# Side-chain changes in a minibinder against Bacillus subtilis YlxG

The site on YlxG, an uncharacterized protein of the Bacillus subtilis FlaA locus, posed a problem of mixed chemistry. Its helices interspersed methionines, phenylalanines and branched hydrocarbons with amides, hydroxyls and acids. A 65-residue minibinder had to cover this long, partly greasy surface while accommodating its polar groups.

Target sequence: MTSISSEYKLPEKTNTVSTNNSSLGKDEFLKILMTQVQNQDPLNPIDDKEFISQMATFSSLEQMMNLNTTMTQFVENQDPFTTYVDWMGKEVSWTDGKSATDKTGTVSSVKHFKGNYYLVLDDGTEISPANVMSVGQSSK

Starting binder sequence: MSDNQKKRRALMVRIAAKAIGEYEESIEKLKKIKKTSVNKEFIEKIIKLAEAIKENLKELKKEYS

The predicted pose of the binder on its target:
């Protein structure tokens, strides 16, 4: 049983143990396992090697699916498109690195050009989202 | 092979197939994100990892088939 969790990603979300909505077939696997234990014949015991191997394999499958979810969510959280769409209509502050004063403007659209995203402000200024320092609700 | 062993192997194949499909969907989504991302090299590394895991899942599915 590979029950040793990986290095903590703190904080590890405390899932309520009573909340069970297994999309991976965990409940079905446990049912089959329970049936095998309850029906074990002392004269024909369960093949321990295959049983242990299958439990380890099931645990690995669960870990691989959890990894896929975590990797995809991490990249999606890094994906700027959804974030920039949410910024539409909001006031951003930015700097071009040359002025001592941050500039502000309201995002009117998101432009994609030659593989890069740009924020188009109400005054027509195009800025790189990488230069945005804050995002606030527009004062209207 | 006992009926319960057959059921466990069939369940493992079904879960592996589901995992493969979820990895395929994630890889396609990651490729779309890569096209528009400023972090293309990092996302490409994630895609390559996901593809390697998907291939391992295919071998696992084959083992229990």
């Amino acid at each position: 049983m590979t029950s040793i969790s990986s290095e903590y990603k703190l904080p590890e979300k405390t899932n309520t143990v009573s909340t069970n909505n297994s999309s991976l077939g965990k409940d079905e696997f446990l049912k089959i396992l329970m049936t095998q234990v309850q029906n074990q014949d002392p004269l024909n015991p369960i093949d321990d090697k295959e049983f242990i191997s299958q439990m380890a394999t099931f645990s690995s499958l669960e870990q691989m699916m959890n990894l896929n979810t975590t990797m995809t969510q991490f990249v999606e959280n890094q994906d700027p498109f959804t974030t920039y769409v949410d910024w539409m209509g909001k006031e951003v502050s930015w700097t071009d690195g040359k002025s001592a004063t941050d500039k502000t403007g309201t995002v009117s659209s998101v432009k994609h050009f030659k593989g890069n995203y740009y924020l188009v402000l109400d005054d027509g200024t195009e800025i790189s989202p990488a230069n945005v320092m804050s995002v606030g609700q527009s004062s209207k | 092979m006992s009926d319960n062993q057959k059921k466990r192997r069939a369940l493992m194949v079904r879960i592996a197939a589901k995992a493969i499909g979820e990895y395929e969907e994630s890889i396609e989504k990651l490729k779309k994100i890569k096209k528009t991302s400023v972090n293309k090299e990092f996302i490409e590394k994630i895609i390559k990892l996901a593809e390697a895991i998907k291939e391992n899942l295919k071998e696992l599915k084959k083992e229990y088939s």

All structures and outcomes were computed from models of the interface, and none was measured. Each trial altered the baseline, meaning the best binder so far.

## 1. Lys18→Ser, Ala19→Phe, Glu22→Met, Asn39→Tyr

These changes were predicted to destabilize the complex greatly. Binder Lys18 and Ala19 had rested against target Met65, and Glu22 had made a backbone hydrogen bond with target Asn68. Phenylalanine may have crowded the space that alanine occupied, but the variant could not be placed reliably.

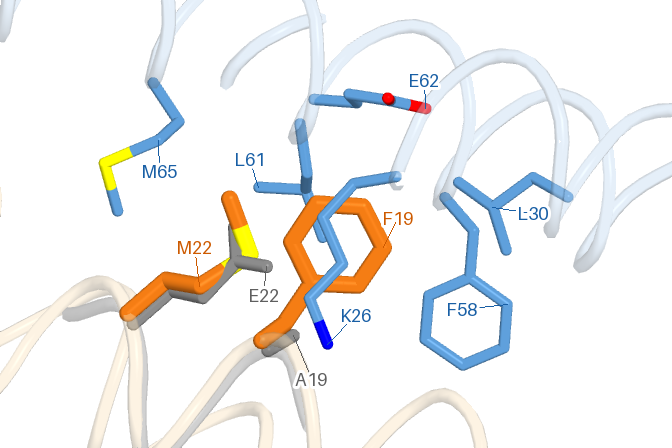
Ala19→Phe and Glu22→Met are shown with target Phe58, Leu61 and Met65, with old side chains gray, new ones orange and target residues blue. Here and below, any dashes link polar atoms that lie close in one sampled model; the discussion ignores those that don't recur across predictions.

## 2. Gln5→Tyr

Predicted binding was essentially unchanged. Tyrosine preserved glutamine's hydrogen bond to target Glu50 and added packing against it, but binder Lys29 lost its salt bridge to target Glu76.

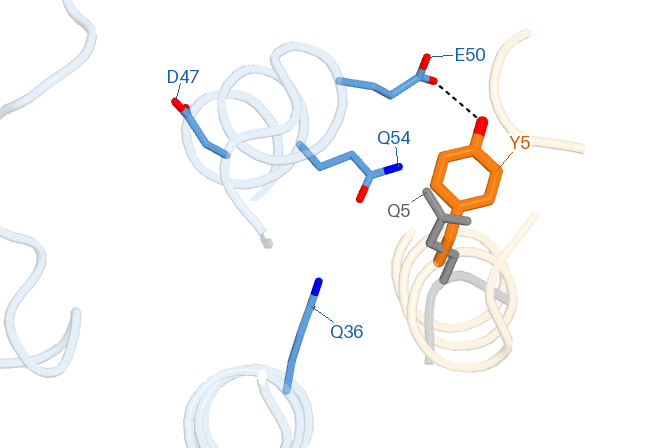
Gln5→Tyr is shown with target Gln36, Glu50 and Gln54.

## 3. Ile15→Leu, Lys18→Gln, Ser26→His, Thr36→Leu

This variant was a poorer predicted binder. Binder Ile15 had contacted target Phe58 and Leu61, while Ser26 had hydrogen-bonded to target Asn68 and Thr72. Histidine may have been too large to replace serine, although the uncertain pose left the cause open.

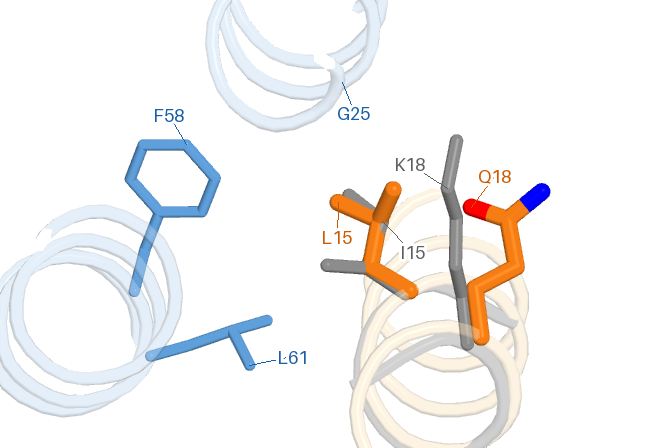
Ile15→Leu and Lys18→Gln appear with target Gly25, Phe58 and Leu61.

## 4. Gln5→Asn, Arg9→Lys, Thr36→Lys, Ile46→Val

The set left predicted stability about the same. Binder Asn5 hydrogen-bonded to target Glu50 and Gln54, and Val46 touched target Met71 and Val75. Both shorter side chains apparently retained their predecessors' roles.

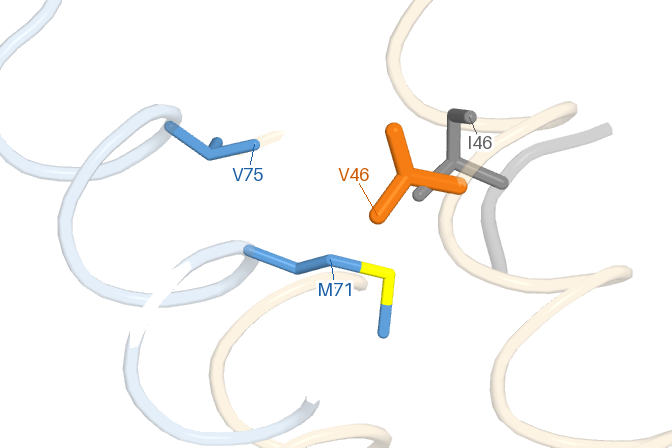
Ile46→Val appears with target Met71 and Val75.

## 5. Arg8→Thr, Leu11→Phe, Ile33→Lys

The result was a comparable predicted binder. Binder Thr8 kept a hydrogen bond to target Gln36 but lost the one to Gln54. The larger Phe11 additionally reached target Gly25 and Phe58, perhaps compensating, and Lys33 still lay against target Val75.

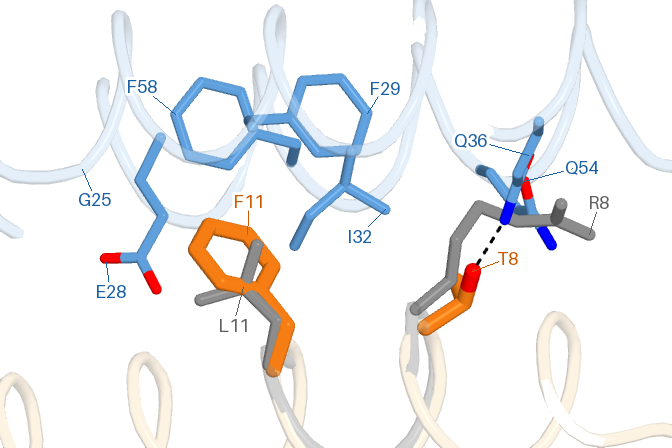
Leu11→Phe and Arg8→Thr are drawn with target Phe29, Gln36, Gln54 and Phe58.

## 6. Arg8→Thr, Lys18→Phe, Tyr23→Ala, Leu30→Tyr

Predicted binding was weaker. Binder Tyr23 had covered target Met64 and Asn68 and hydrogen-bonded to the Met64 backbone. Alanine lacked both ring and hydroxyl, a plausible cost, but no dependable pose emerged and no change was isolated.

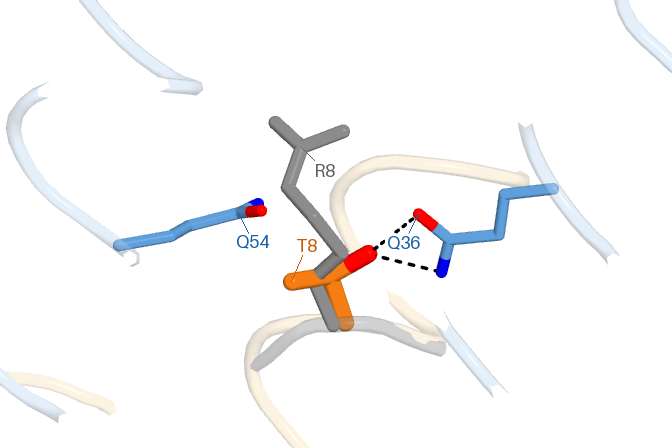
Arg8→Thr is drawn with target Gln36 and Gln54.

## 7. Leu30→Tyr

This change was predicted to stabilize the complex and entered the baseline. Leucine had contacted only target Val75. Tyrosine also reached target Met71 and Thr72, hydrogen-bonding to both the backbone and side chain of Thr72. A ring tipped with a hydroxyl appeared well suited to this partly polar patch, suggesting that the loss in trial 6 involved the accompanying changes.

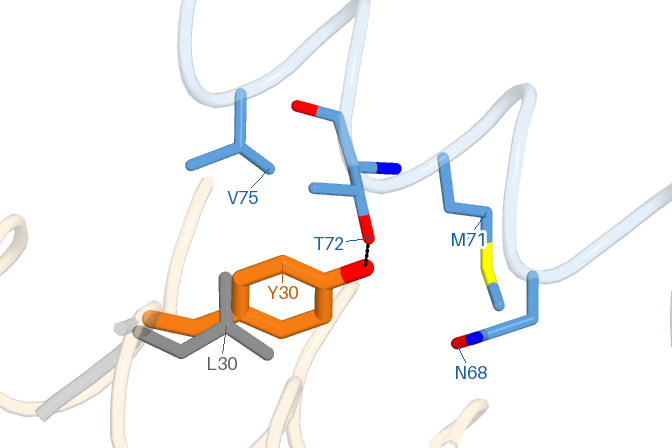
Leu30→Tyr is shown with target Met71, Thr72 and Val75.

## 8. Gln5→Asn, Lys18→Glu, Phe42→Glu

Predicted binding was stronger, and all three changes were carried forward. Binder Asn5 gained a hydrogen bond to target Gln54, whereas Glu18 only grazed target Met65, against which lysine had packed. Glu42 gave up the contact with target Phe74, which binder Ile46 now touched. These mixed shifts did not clearly explain the gain.

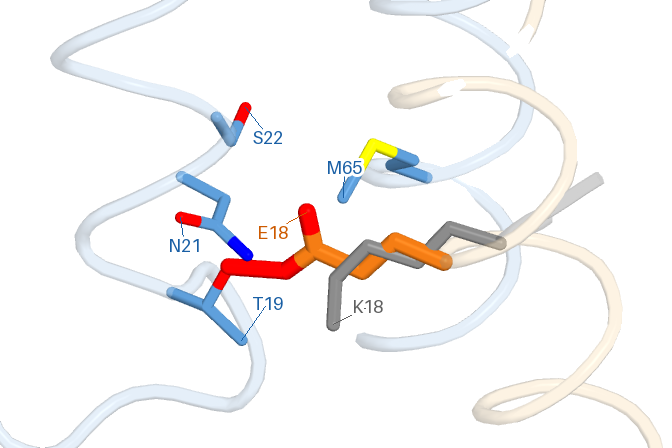
Lys18→Glu is shown with target Asn21 and Met65.

## 9. Arg8→Gln, Met12→Leu, Glu22→Val, Tyr30→Val

The combination gave a far poorer predicted binder. Binder Arg8 had hydrogen-bonded to target Gln36 and Gln54, and Tyr30 to target Thr72. Disturbing both ends of the first helix at once may have been responsible, though the new pose was too uncertain to tell.

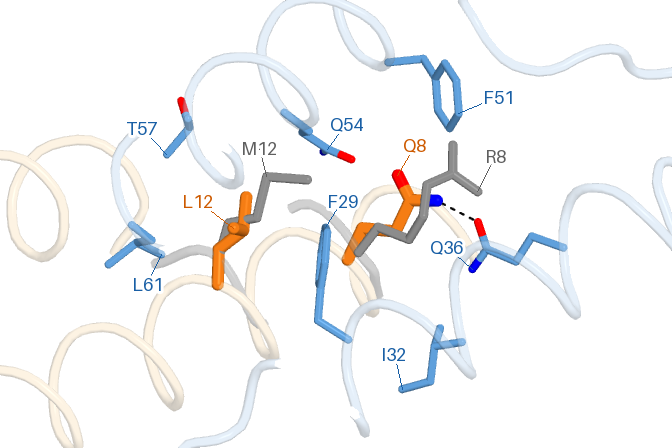
Arg8→Gln and Met12→Leu appear with target Phe29, Gln36 and Gln54.

## 10. Ile33→Val

Predicted stability hardly moved. Valine kept the hydrophobic contact with target Val75 and exchanged target Glu76 and Asp79 for Gln78, so isoleucine's extra carbon seemed dispensable.

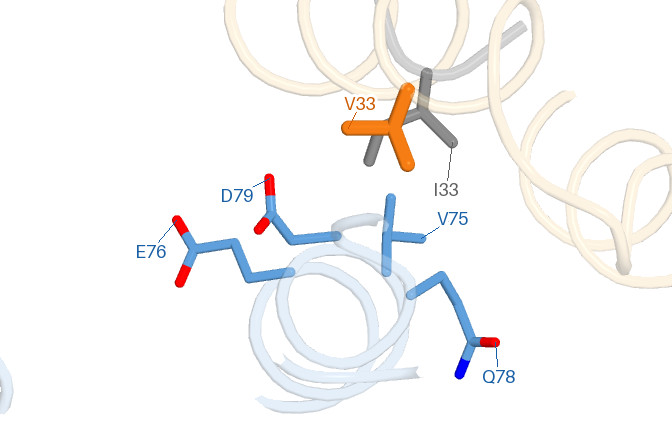
Ile33→Val appears with target Val75, Glu76, Gln78 and Asp79.

## 11. Leu11→Ala, Glu22→Ser, Tyr30→Leu, Ile33→Leu

Together these were predicted to destabilize the complex. Binder Leu30 could not supply tyrosine's hydrogen bonds to target Thr72, a likely cost given trial 7. Leu33 also lost target Val75 and Ala11 lost target Gly25, while Ser22 gained a backbone hydrogen bond with target Asn68.

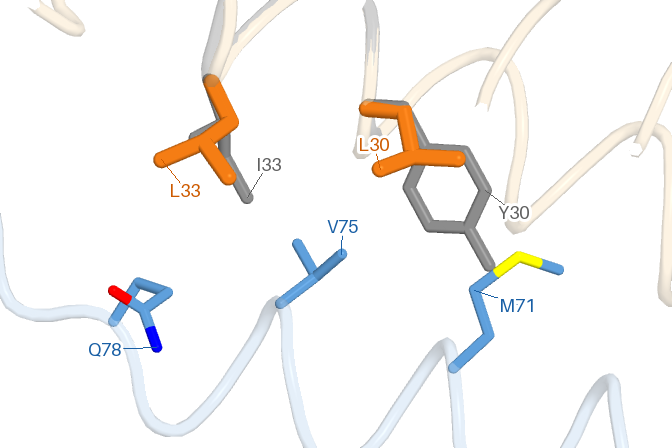
Tyr30→Leu and Ile33→Leu are drawn with target Met71, Val75 and Gln78.

## 12. Arg9→His, Tyr23→Gln, Thr36→Ile, Asn39→His

Predicted binding was much weaker. Binder Arg9 had formed a salt bridge with target Glu50, Tyr23 had spanned target Met64, Asn68 and Met71, and Asn39 had hydrogen-bonded to target Gln78. Mostly neutral histidine and ringless glutamine were probably poor substitutes, but no reliable structure confirmed this.

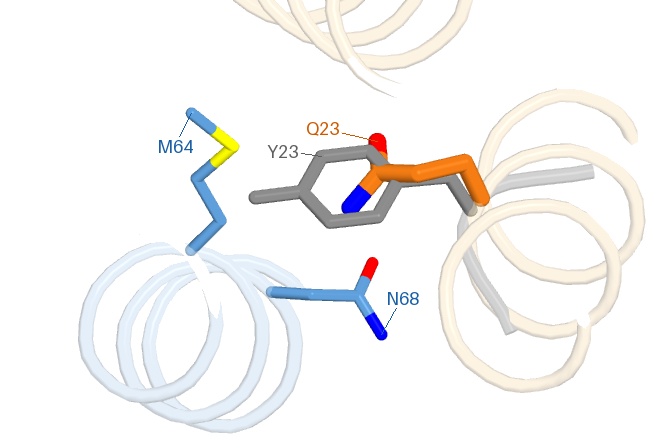
Tyr23→Gln is drawn with target Met64 and Asn68.

## 13. Met12→Leu, Ala19→Gly, Glu22→Gln, Tyr23→Met

This variant roughly matched the baseline in predicted binding. Binder Leu12 added target Phe58 to its contacts, and Gln22 packed against target Met65 as Gly19 largely withdrew from it. Met23 lost tyrosine's hydrogen bonds but still touched target Asn68. Tyrosine was thus replaceable in this combination, perhaps because methionine retained some hydrophobic bulk.

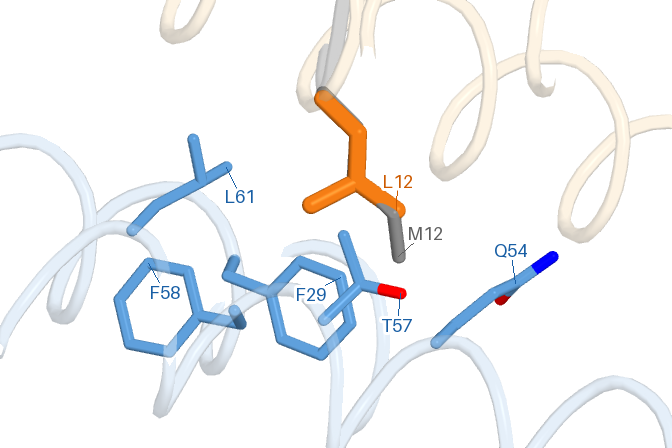
Met12→Leu is shown with target Phe29, Gln54, Thr57 and Phe58.

## 14. Glu22→Gln

The change was neutral for predicted stability. Glutamate had only brushed target Met65 and Asn68, whereas glutamine hydrogen-bonded to target Asn21. Such a peripheral bond may have offered little advantage over bonding to water.

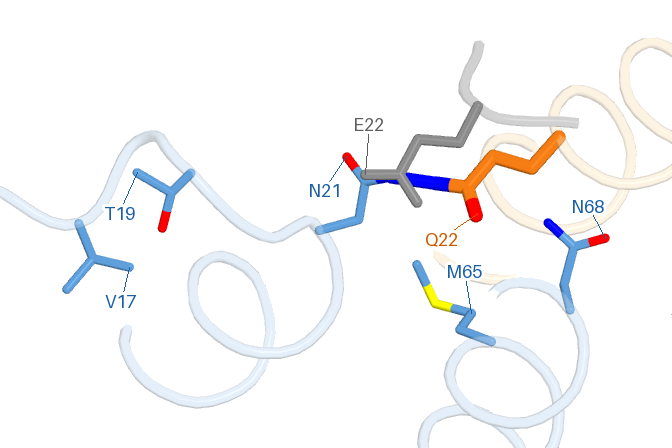
Glu22→Gln is shown with target Asn21, Met65 and Asn68.

## 15. Asn4→Phe, Arg8→Ser, Glu22→Gln

Predicted binding stayed near the baseline. Binder Ser8 kept a hydrogen bond to target Gln54 but lost that to Gln36. Phe4 spread across target Phe29, Ile32, Leu33, Gln36 and Gln54, possibly making up for arginine by covering much of the same surface.

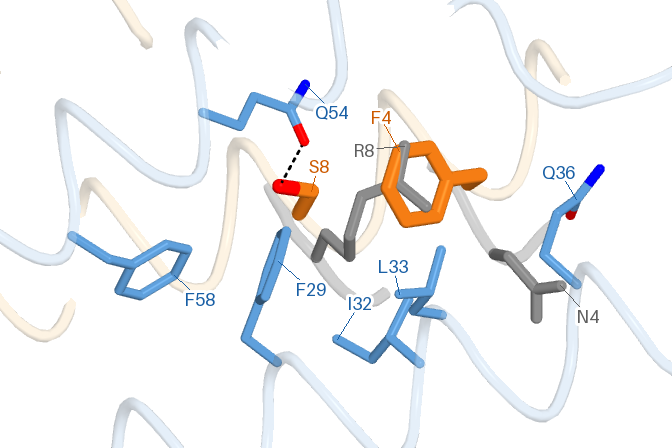
Arg8→Ser and Asn4→Phe appear with target Phe29, Ile32, Gln36 and Gln54.

## 16. Met12→Asn, Ile15→Gln, Tyr23→Trp, Asn39→Gln

These changes were predicted to destabilize the complex severely. Binder Met12 and Ile15 had together covered target Phe29, Phe58 and Leu61. Amides would be costly to bury there, and tryptophan may have fitted poorly in tyrosine's place. Without a trustworthy pose, both explanations remained tentative.

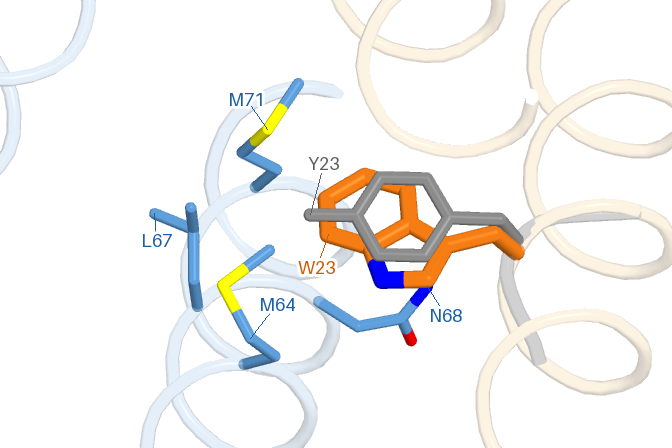
Tyr23→Trp appears with target Met64, Leu67, Asn68 and Met71.

## 17. Asn4→Phe, Leu11→Ala, Met12→Leu, Ile53→Leu

This variant was a better predicted binder and became the baseline. Binder Phe4 lay against target Thr35 and Gln36, and Leu12 again added target Phe58. Ala11 retained target Glu28 and Phe29, while Leu53 retained target Met64 and Leu67. Improved packing around the target's phenylalanines was plausible, but no single change could be credited: the first three had each appeared in combinations that brought no gain.

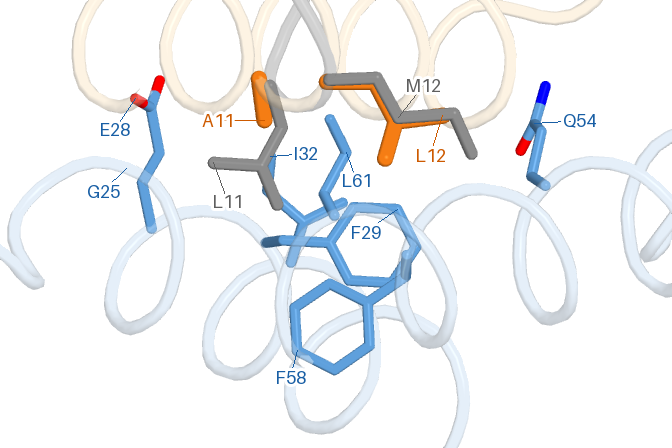
Met12→Leu and Leu11→Ala are drawn with target Glu28, Phe29 and Phe58.

## The resulting design and the target's preferences

The best design came from trial 17 and included the changes from trials 7 and 8. It was a far better predicted binder than the starting design, although its modelled interface carried only moderate confidence.

Final binder sequence: MSDFNKKRRAALVRIAAEAIGEYEESIEKYKKIKKTSVNKEEIEKIIKLAEALKENLKELKKEYS

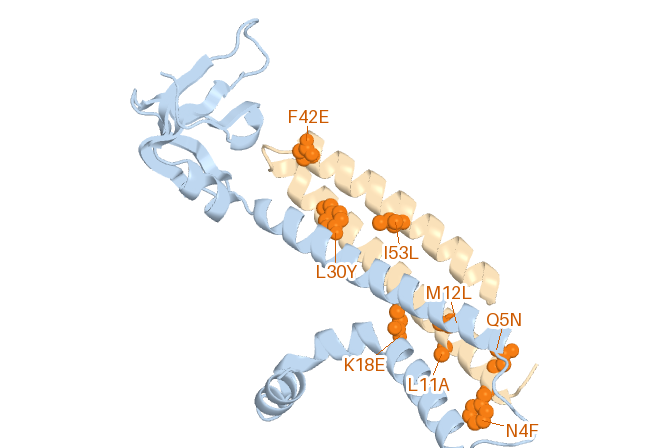
The whole final complex is shown with the target pale blue, the binder pale orange and side chains that differ from the start as orange spheres.

The predictions favored a first helix that combined hydrophobic packing with well-placed hydrogen bonds. The clearest preference was for tyrosine at binder position 30, against target Met71, Thr72 and Val75. Less direct evidence supported hydrophobic side chains at binder positions 12 and 15, facing target Phe29, Phe58 and Leu61, small residues at binder positions 19 and 26, and tyrosine at 23, where methionine was tolerated in one combination.

Around this core, binder Asn5 and Arg8 supplied hydrogen bonds to target glutamines, and Arg9, Arg14 and Lys29 paired with target glutamates. On the binder's second helix, aliphatic residues at 46, 49, 53, 57 and 60 covered the target's hydrophobic stripe from Leu61 to Val75. Binder positions 5, 11, 22 and 33 accepted some variety.

The predictions disfavored combinations that placed amides at binder positions 12 and 15, added bulk at 19 or 26, put alanine, glutamine or tryptophan at 23, or removed Tyr30.